# A nanobody against a halobacterial output domain: edits to the binding loops

The surface this binder covers combines a helix, the loop leading into it, and neighboring strands. Greasy side chains sit close to acidic ones, so a binder residue may meet oil or negative charge within a short distance. The target is the halobacterial output domain-containing protein from Natrialbaceae, and the binder is a nanobody, a single antibody domain that usually binds through three loops. Every structure and every binding outcome here is computed; none has been measured.

Target sequence: MARDNELVLEITEAVAEREGVDIIELESSLHEAIDTEALESLLATPGVEASVTFTYCGYTVEVDGDGEIRVSEPTPDATPTKAKA

Starting nanobody sequence: QVQLQESGGGLVQPGGSLRLSCAASGDISSLHTTGWYRQSPGKQRELVATITSGGGIIHVYSVKGRFTISRENAKNAWYLQMNSLKPEDTGVYYCHARDYYGEHSWGQGTQVTVSS

Structure prediction before any mutation:
Amino acid sequence: MARDNELVLEITEAVAEREGVDIIELESSLHEAIDTEALESLLATPGVEASVTFTYCGYTVEVDGDGEIRVSEPTPDATPTKAKA
Amino acid sequence: QVQLQESGGGLVQPGGSLRLSCAASGDISSLHTTGWYRQSPGKQRELVATITSGGGIIHVYSVKGRFTISRENAKNAWYLQMNSLKPEDTGVYYCHARDYYGEHSWGQGTQVTVSS
């Protein structure tokens, strides 16, 4: 059985913790925000550069190839540049 | 089902830009995910970027900051703006859609070649 619910739950819990609420109180579900099946498939695929970034409930969420989740608050004055164009 | 057609591919020098467009034959508001995949010769097809009906975006790290995906439901289309192109971006780019029932739709592909 794929463990797709574990990744979704981990992301949702991390964001809810930053909001200071239970996950049921979040304004939107992760499924509405992103394609969770694509996310889990991407991260489960060996040999893919597996680092994804998205916005959820106003937070920037990063998930790396090891499944490590980082939640950052949006900054009004961002880092020097996102990768140069 | 929904029929998808890519346009905008071609030959470009490293550092250049291309904009891909996907035109859908039907109303894309019924599609959960719309996106772009690519396949280099001898390799597996890989995700480049997706955007959901709610505006959520996923992209692979190698294109972060260089590619921008967007979606226009009213025009039944989505786009991939590709900047700062590298030879490693060379491949066939496919537009992709997934409805709320899990059915996939794919375009026929457009060649992108990044070479001097």

Numbering runs sequentially along each chain, not by an antibody scheme. On the target, the helical part of the site includes His31 to Ala33 and Thr36 to Leu42, with Ile34 and Asp35 in a loop between them. Val52 to Thr55 lie on a strand. Each mutant below is compared with the working design, the best binder so far.

## Threonine 52 to tyrosine, with glycine 56 to arginine

Both edits fall in the binder's second loop. The starting design has no reliable modelled placement on the target, so what Thr52 and Gly56 touch is unknown. Should both edits be made, recognition of the target is predicted to deteriorate. The mutant has no trustworthy placement either, so contacts cannot explain the result. The working design stays as it was.

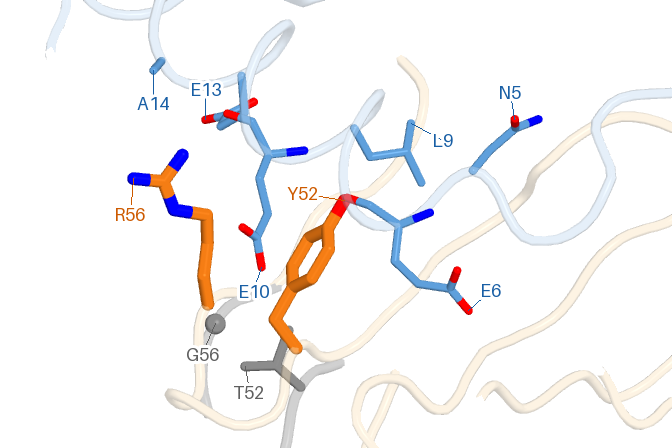
Threonine 52 to tyrosine and glycine 56 to arginine, with the old binder laid onto the new pose: old side chains gray, new ones orange, and target residues, including Glu6, Leu9 and Glu10, blue. In every panel, a dashed line is a polar contact in that particular model; the discussion ignores those that don't recur across predictions.

## Glycine 56 to tyrosine, with histidine 59 to tryptophan

These second-loop edits replace the smallest residue and a histidine with large aromatics. The old contacts are again unknown. Given this pair, the mutant is expected to fall short of the working design in binding the target. Its placement remains unreliable, so the cause stays open, and neither edit is kept.

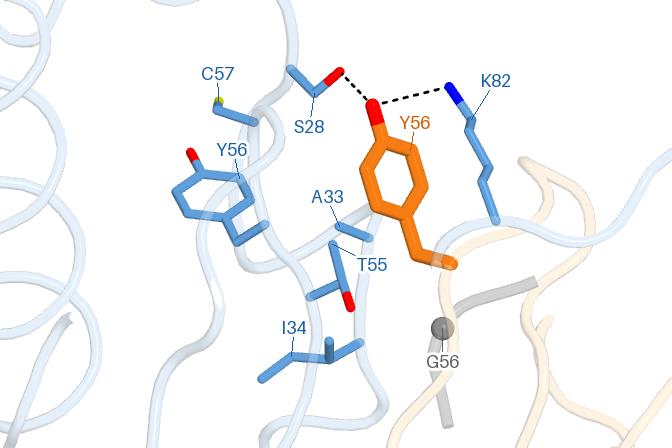
Glycine 56 to tyrosine, with target residues including Ala33, Ile34 and Tyr56.

## Isoleucine 58 to methionine, with glycine 102 to isoleucine

Position 58 is in the second loop and 102 in the third; neither has a dependable contact beforehand. Against the working design, this pair likely wins on binding, by a large margin. The model now settles on a confident placement. Binder Met58 nestles among target Ile34, Leu39, Val52 and Phe54, while Ile102 makes no lasting contact. Methionine's long, nonpolar side chain plausibly suits that greasy patch, though the edits were not separated. Both are carried forward.

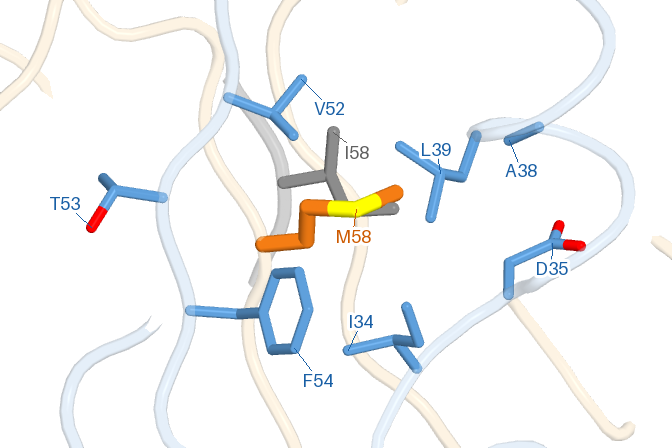
Isoleucine 58 to methionine, with target residues including Ile34, Leu39, Val52 and Phe54.

## Histidine 32 to asparagine, with histidine 96 to lysine

In the first loop, the side chain of binder His32 hydrogen-bonds to the backbone of target His31. In the third, His96 only grazes target Asp35. The binder with both edits should, by prediction, bind the target less avidly than the working design. Lys96 gains a salt bridge with Asp35, but Asn32 merely brushes target Glu32, and binder Tyr61 no longer rests on target Thr53. The new charge pair probably does not repay those losses. The working design is unchanged.

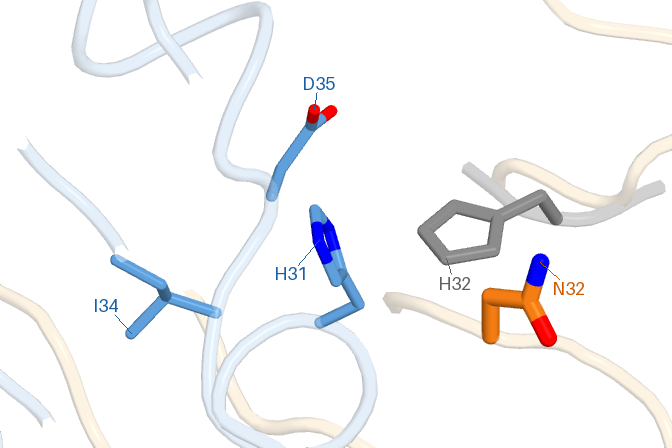
Histidine 32 to asparagine, with target residues His31, Ile34 and Asp35.

## Glycine 56 to tryptophan, with arginine 98 to proline

Binder Gly56 lightly touches target Ala33. In the third loop, Arg98 forms salt bridges with target Asp35 and Glu37. Relative to the working design, predicted binding deteriorates with this pair. Trp56 gains broad contact with target Glu32, Ala33, Ile34 and Asp35, but the binder adopts a different pose, and Pro98 only skims Ser41, Leu42 and Thr45. Uncharged proline cannot replace arginine's salt bridges, a likely part of the loss. Neither edit is kept.

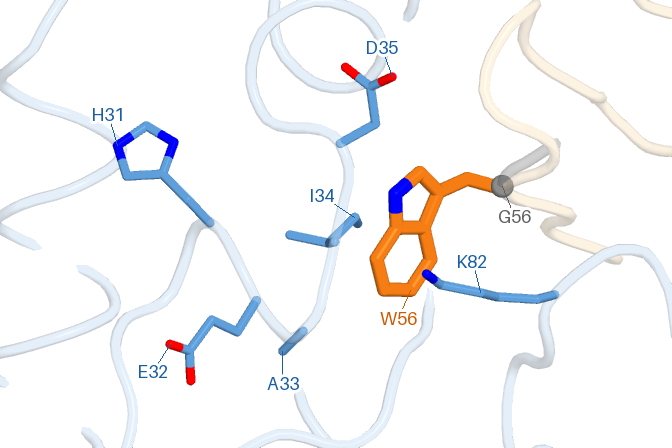
Glycine 56 to tryptophan, with the old binder laid onto the new pose and target residues including Glu32, Ala33, Ile34 and Asp35.

## Threonine 33 to serine, with methionine 58 to isoleucine

Binder Thr33, in the first loop, hydrogen-bonds to target Asp35 and rests against it. Met58 fills the greasy patch described above. Should these edits be made, recognition of the target is predicted to continue much as before. Ser33 keeps both interactions with Asp35, as its shared hydroxyl would allow. Ile58 sits against Asp35, Leu39 and Val52 in a shifted pose, where some contacts are gained and others, including Tyr61 against Thr53, are lost. The working design keeps Thr33 and Met58.

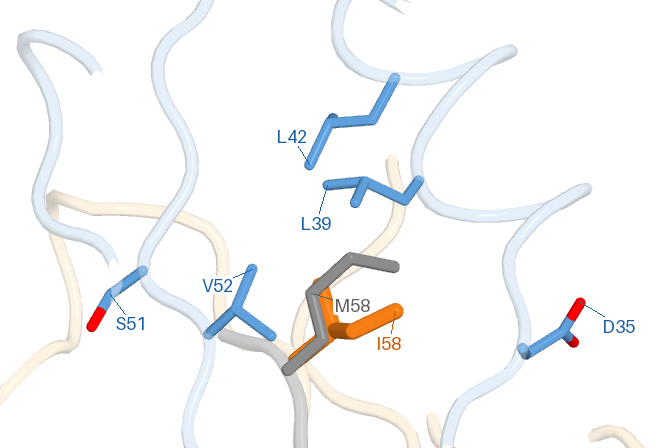
Methionine 58 to isoleucine, with the old binder laid onto the new pose and target residues including Asp35, Leu39 and Val52.

## Glycine 56 to arginine, with methionine 58 to tryptophan

Gly56 still lightly touches target Ala33, and Met58 still lies among Ile34, Leu39, Val52 and Phe54. Given both edits, the mutant is expected to fall far short of the working design in binding the target. No dependable placement survives. Tryptophan is greasy enough for the patch but may be too bulky, and Arg56 could equally be at fault. Both are dropped.

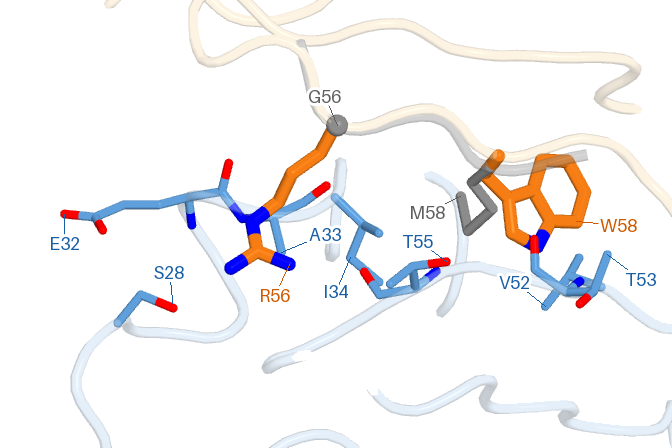
Methionine 58 to tryptophan and glycine 56 to arginine, with the mutant laid onto the earlier design's pose and target residues including Ala33, Ile34 and Val52.

## Isoleucine 57 to threonine, with methionine 58 to isoleucine

Binder Ile57 makes slight contact with target Ala33, Thr53, Phe54 and Thr55, next to Met58 in its patch. Against the working design, this pair likely loses on binding, and heavily. The placement becomes unreliable. Ile58 was tolerated alongside Ser33, so the smaller, more polar Thr57 may contribute, but this pairing cannot prove it. The working design stands.

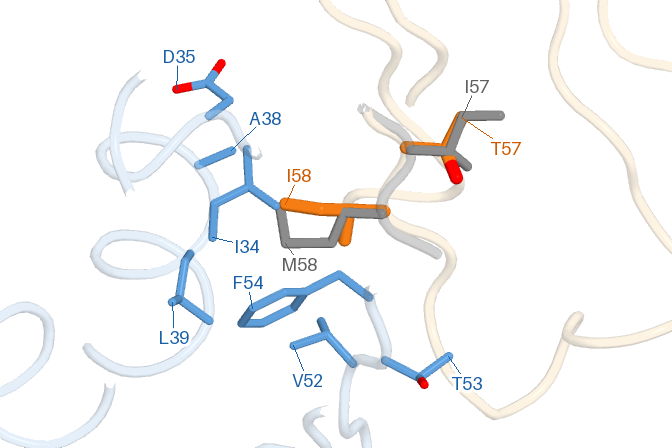
Methionine 58 to isoleucine and isoleucine 57 to threonine, with the mutant laid onto the earlier design's pose and target residues including Leu39, Val52 and Phe54.

## Histidine 32 to phenylalanine, with threonine 33 to arginine

His32 holds the backbone of target His31, and Thr33 holds Asp35. The binder with both edits should bind the target far less avidly than the working design, according to the model. The confident placement is lost. Phenylalanine's side chain cannot make histidine's hydrogen bond, and Arg33 may be too large for threonine's place despite its favorable charge. Neither edit is retained.

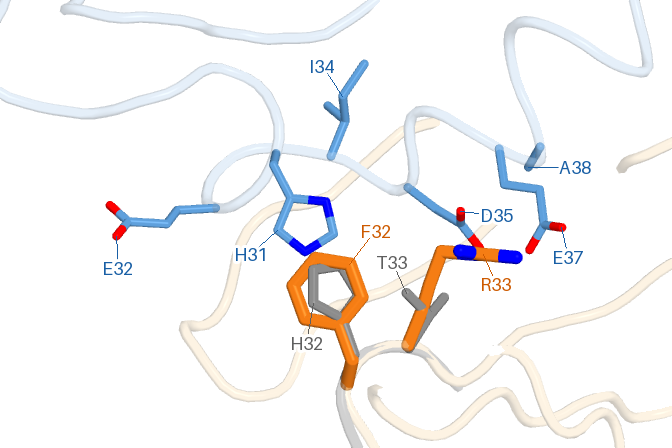
Threonine 33 to arginine and histidine 32 to phenylalanine, with the mutant laid onto the earlier design's pose and target residues including His31, Asp35 and Glu37.

## Histidine 96 to glycine, with histidine 104 to arginine

Both residues belong to the third loop: His96 grazes target Asp35, and His104 hydrogen-bonds to Glu37. Relative to the working design, computed binding deteriorates. Gly96 makes no lasting contact, while Arg104 forms a salt bridge with Asp35 instead of holding Glu37. Binder Arg98 already pairs with Asp35, so the extra charge there may add little. The working design remains in place.

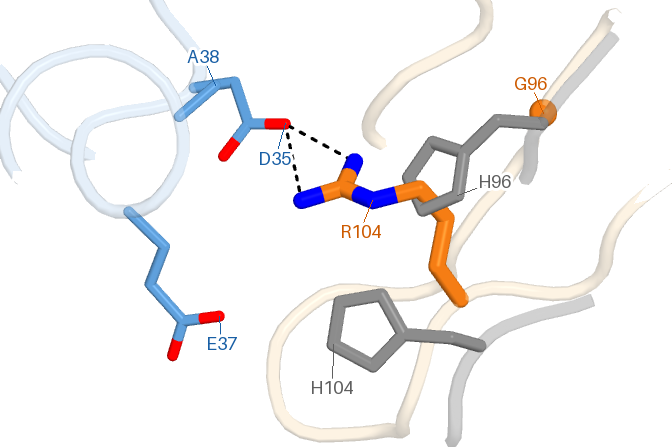
Histidine 104 to arginine and histidine 96 to glycine, with target residues Asp35, Glu37 and Ala38.

## Glycine 56 to alanine, with histidine 104 to phenylalanine

Gly56 lightly touches target Ala33, and His104 hydrogen-bonds to Glu37. Should this pair be introduced, recognition of the target is predicted to deteriorate sharply. No reliable placement remains. Phenylalanine's side chain cannot hydrogen-bond to Glu37, which may matter, but the share owed to Ala56 is unknown. Both edits are set aside.

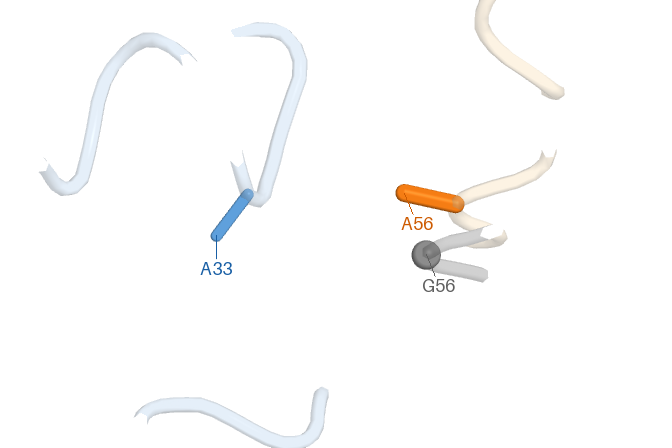
Glycine 56 to alanine, with target residue Ala33.

## Histidine 32 to serine, with methionine 58 to glutamate

His32 bonds to the backbone of target His31, while Met58 occupies the greasy patch. Given these edits, the mutant is expected to fall well short of the working design in binding the target. The placement is no longer trustworthy. Glutamate's negative charge is a poor match for greasy neighbors and nearby Asp35, a plausible cause, though Ser32 changes too. The working design is kept.

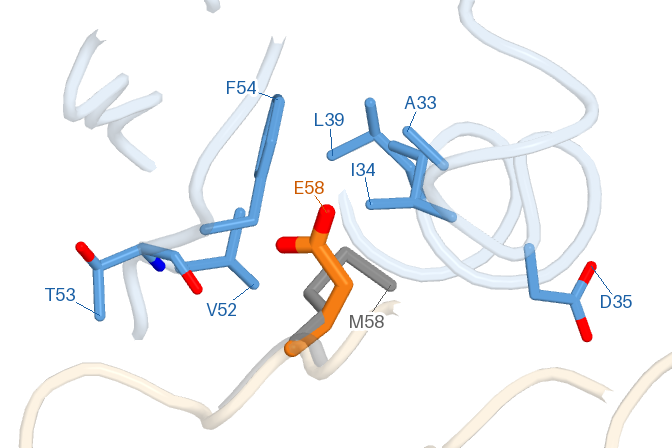
Methionine 58 to glutamate, with the mutant laid onto the earlier design's pose and target residues including Ile34, Asp35 and Phe54.

## Histidine 32 to tyrosine, with methionine 58 to isoleucine

The same two binder positions change, starting from the same contacts. Against the working design, the pair likely loses on binding by a wide margin. Again the model finds no dependable placement. Since Ile58 was tolerated beside Ser33, it need not be ruinous alone; the contacts do not settle whether Tyr32 or the combination is responsible. Neither edit goes forward.

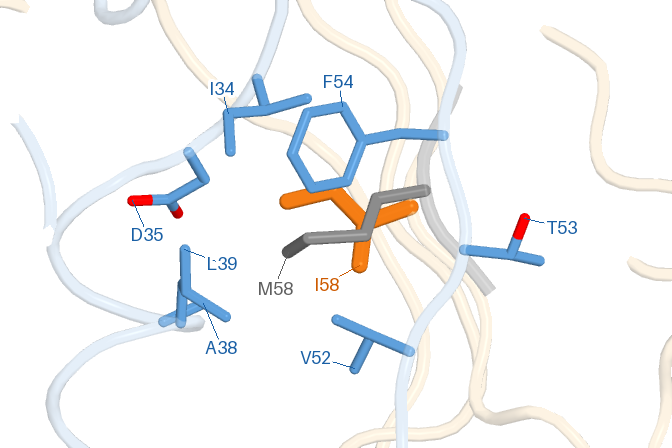
Methionine 58 to isoleucine, with the mutant laid onto the earlier design's pose and target residues including Ile34, Leu39 and Val52.

## Histidine 32 to arginine, with threonine 52 to valine

His32 bonds to the backbone of target His31. The side chain of Thr52 bonds to the backbone of target Glu32 and rests against Ile34. The binder with both edits should bind the target more avidly than the working design, by prediction. Arg32 now reaches the backbone of both His31 and Ile34. Val52 gives up its hydrogen bond but lies against Ile34 and Asp35, and Met58 also gains Ala38. Arginine's extra reach and valine's nonpolar character may both help. Both edits are carried forward.

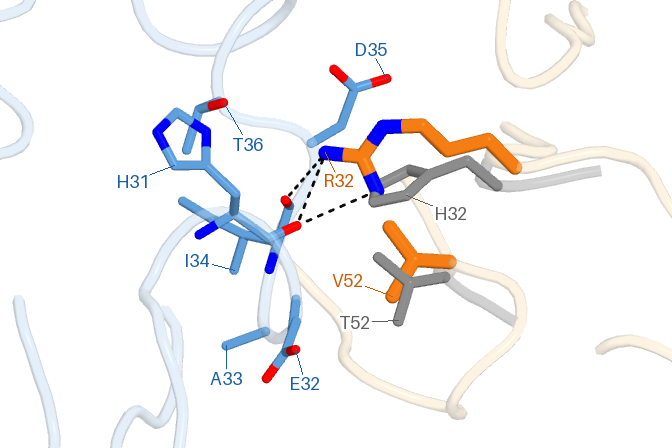
Threonine 52 to valine and histidine 32 to arginine, with target residues including His31, Glu32, Ile34 and Asp35.

## Threonine 33 to serine, with histidine 59 to tyrosine

Thr33 bonds to and rests against target Asp35. His59 pairs backbone to backbone with target Thr53, and its side chain also lies against that residue. Relative to the working design, predicted binding improves. Ser33 preserves the Asp35 contacts; Tyr59 keeps the backbone pairing but loses the side-chain contact. Binder Thr50 now rests against Asp35. These modest changes do not clearly explain the gain. Both edits join the working design.

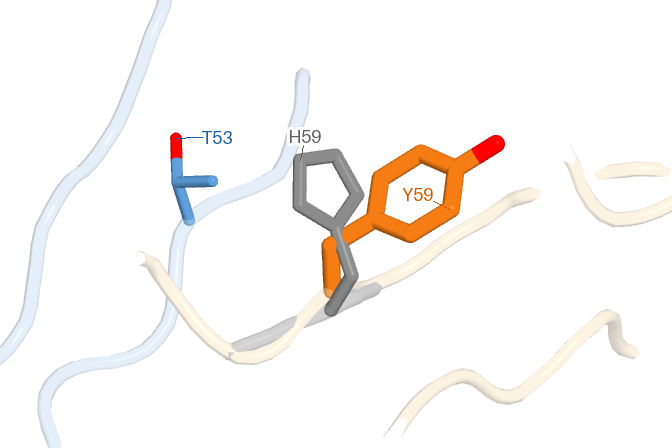
Histidine 59 to tyrosine, with target residue Thr53.

## Arginine 32 to glutamine, with glycine 56 to tryptophan

Arg32 bonds to the backbone of target His31 and Ile34, and Gly56 lightly touches Ala33. Should both edits be made, recognition of the target is predicted to deteriorate severely. The confident placement disappears. Glutamine is shorter and uncharged, and Trp56 is far bulkier than glycine; either could contribute. The working design stays as it was.

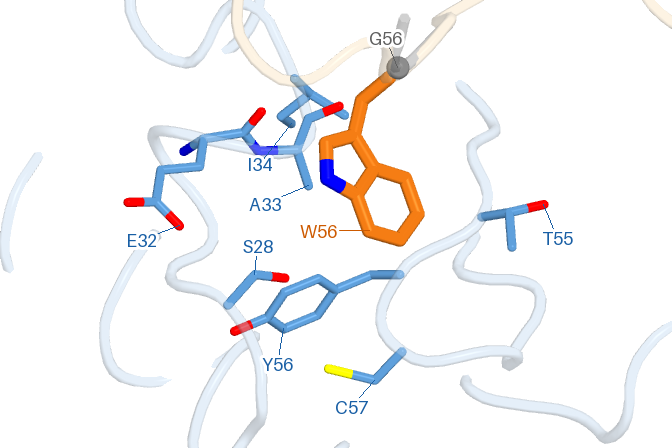
Glycine 56 to tryptophan, with the mutant laid onto the earlier design's pose and target residues including Glu32, Ala33 and Ile34.

## The final design

The best design overall carries Arg32, Ser33, Val52, Met58, Tyr59 and Ile102. Its predicted binding is far better than the start's, with a confident modelled interface.

Final nanobody sequence: QVQLQESGGGLVQPGGSLRLSCAASGDISSLRSTGWYRQSPGKQRELVATIVSGGGIMYVYSVKGRFTISRENAKNAWYLQMNSLKPEDTGVYYCHARDYYIEHSWGQGTQVTVSS

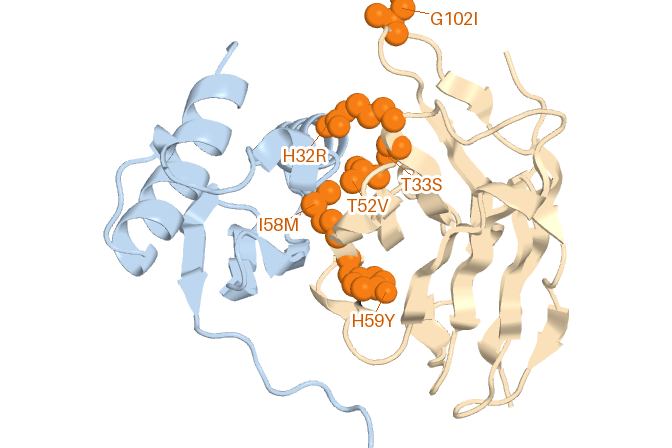
The whole final complex, with the target pale blue, the binder pale orange, and side chains that differ from the start shown as orange spheres.

## What this target wants from a binder

The predictions favor a long, nonpolar side chain at binder position 58, set among target Ile34, Ala38, Leu39, Val52 and Phe54. Methionine serves best here; isoleucine holds level in one pairing but fails in two others, and mutants with tryptophan or glutamate fare far worse. Valine at 52 extends the greasy contact.

Around target Asp35 and Glu37, they favor Arg98 for its salt bridges and a small hydroxyl residue at 33. More positive charge is not automatically better: the mutants with Arg33, Lys96 or Arg104 all lose ground. At 32, arginine reaches the target's backbone, while every pair bringing in asparagine, phenylalanine, serine, tyrosine or glutamine does worse.

Along the target strand, backbone pairing by Tyr59 with Thr53 and by Tyr61 with Ser51 supports the interface. Position 56 is best left as glycine, since every pair replacing it falls behind. Because edits came in pairs, these position-by-position lessons remain tentative.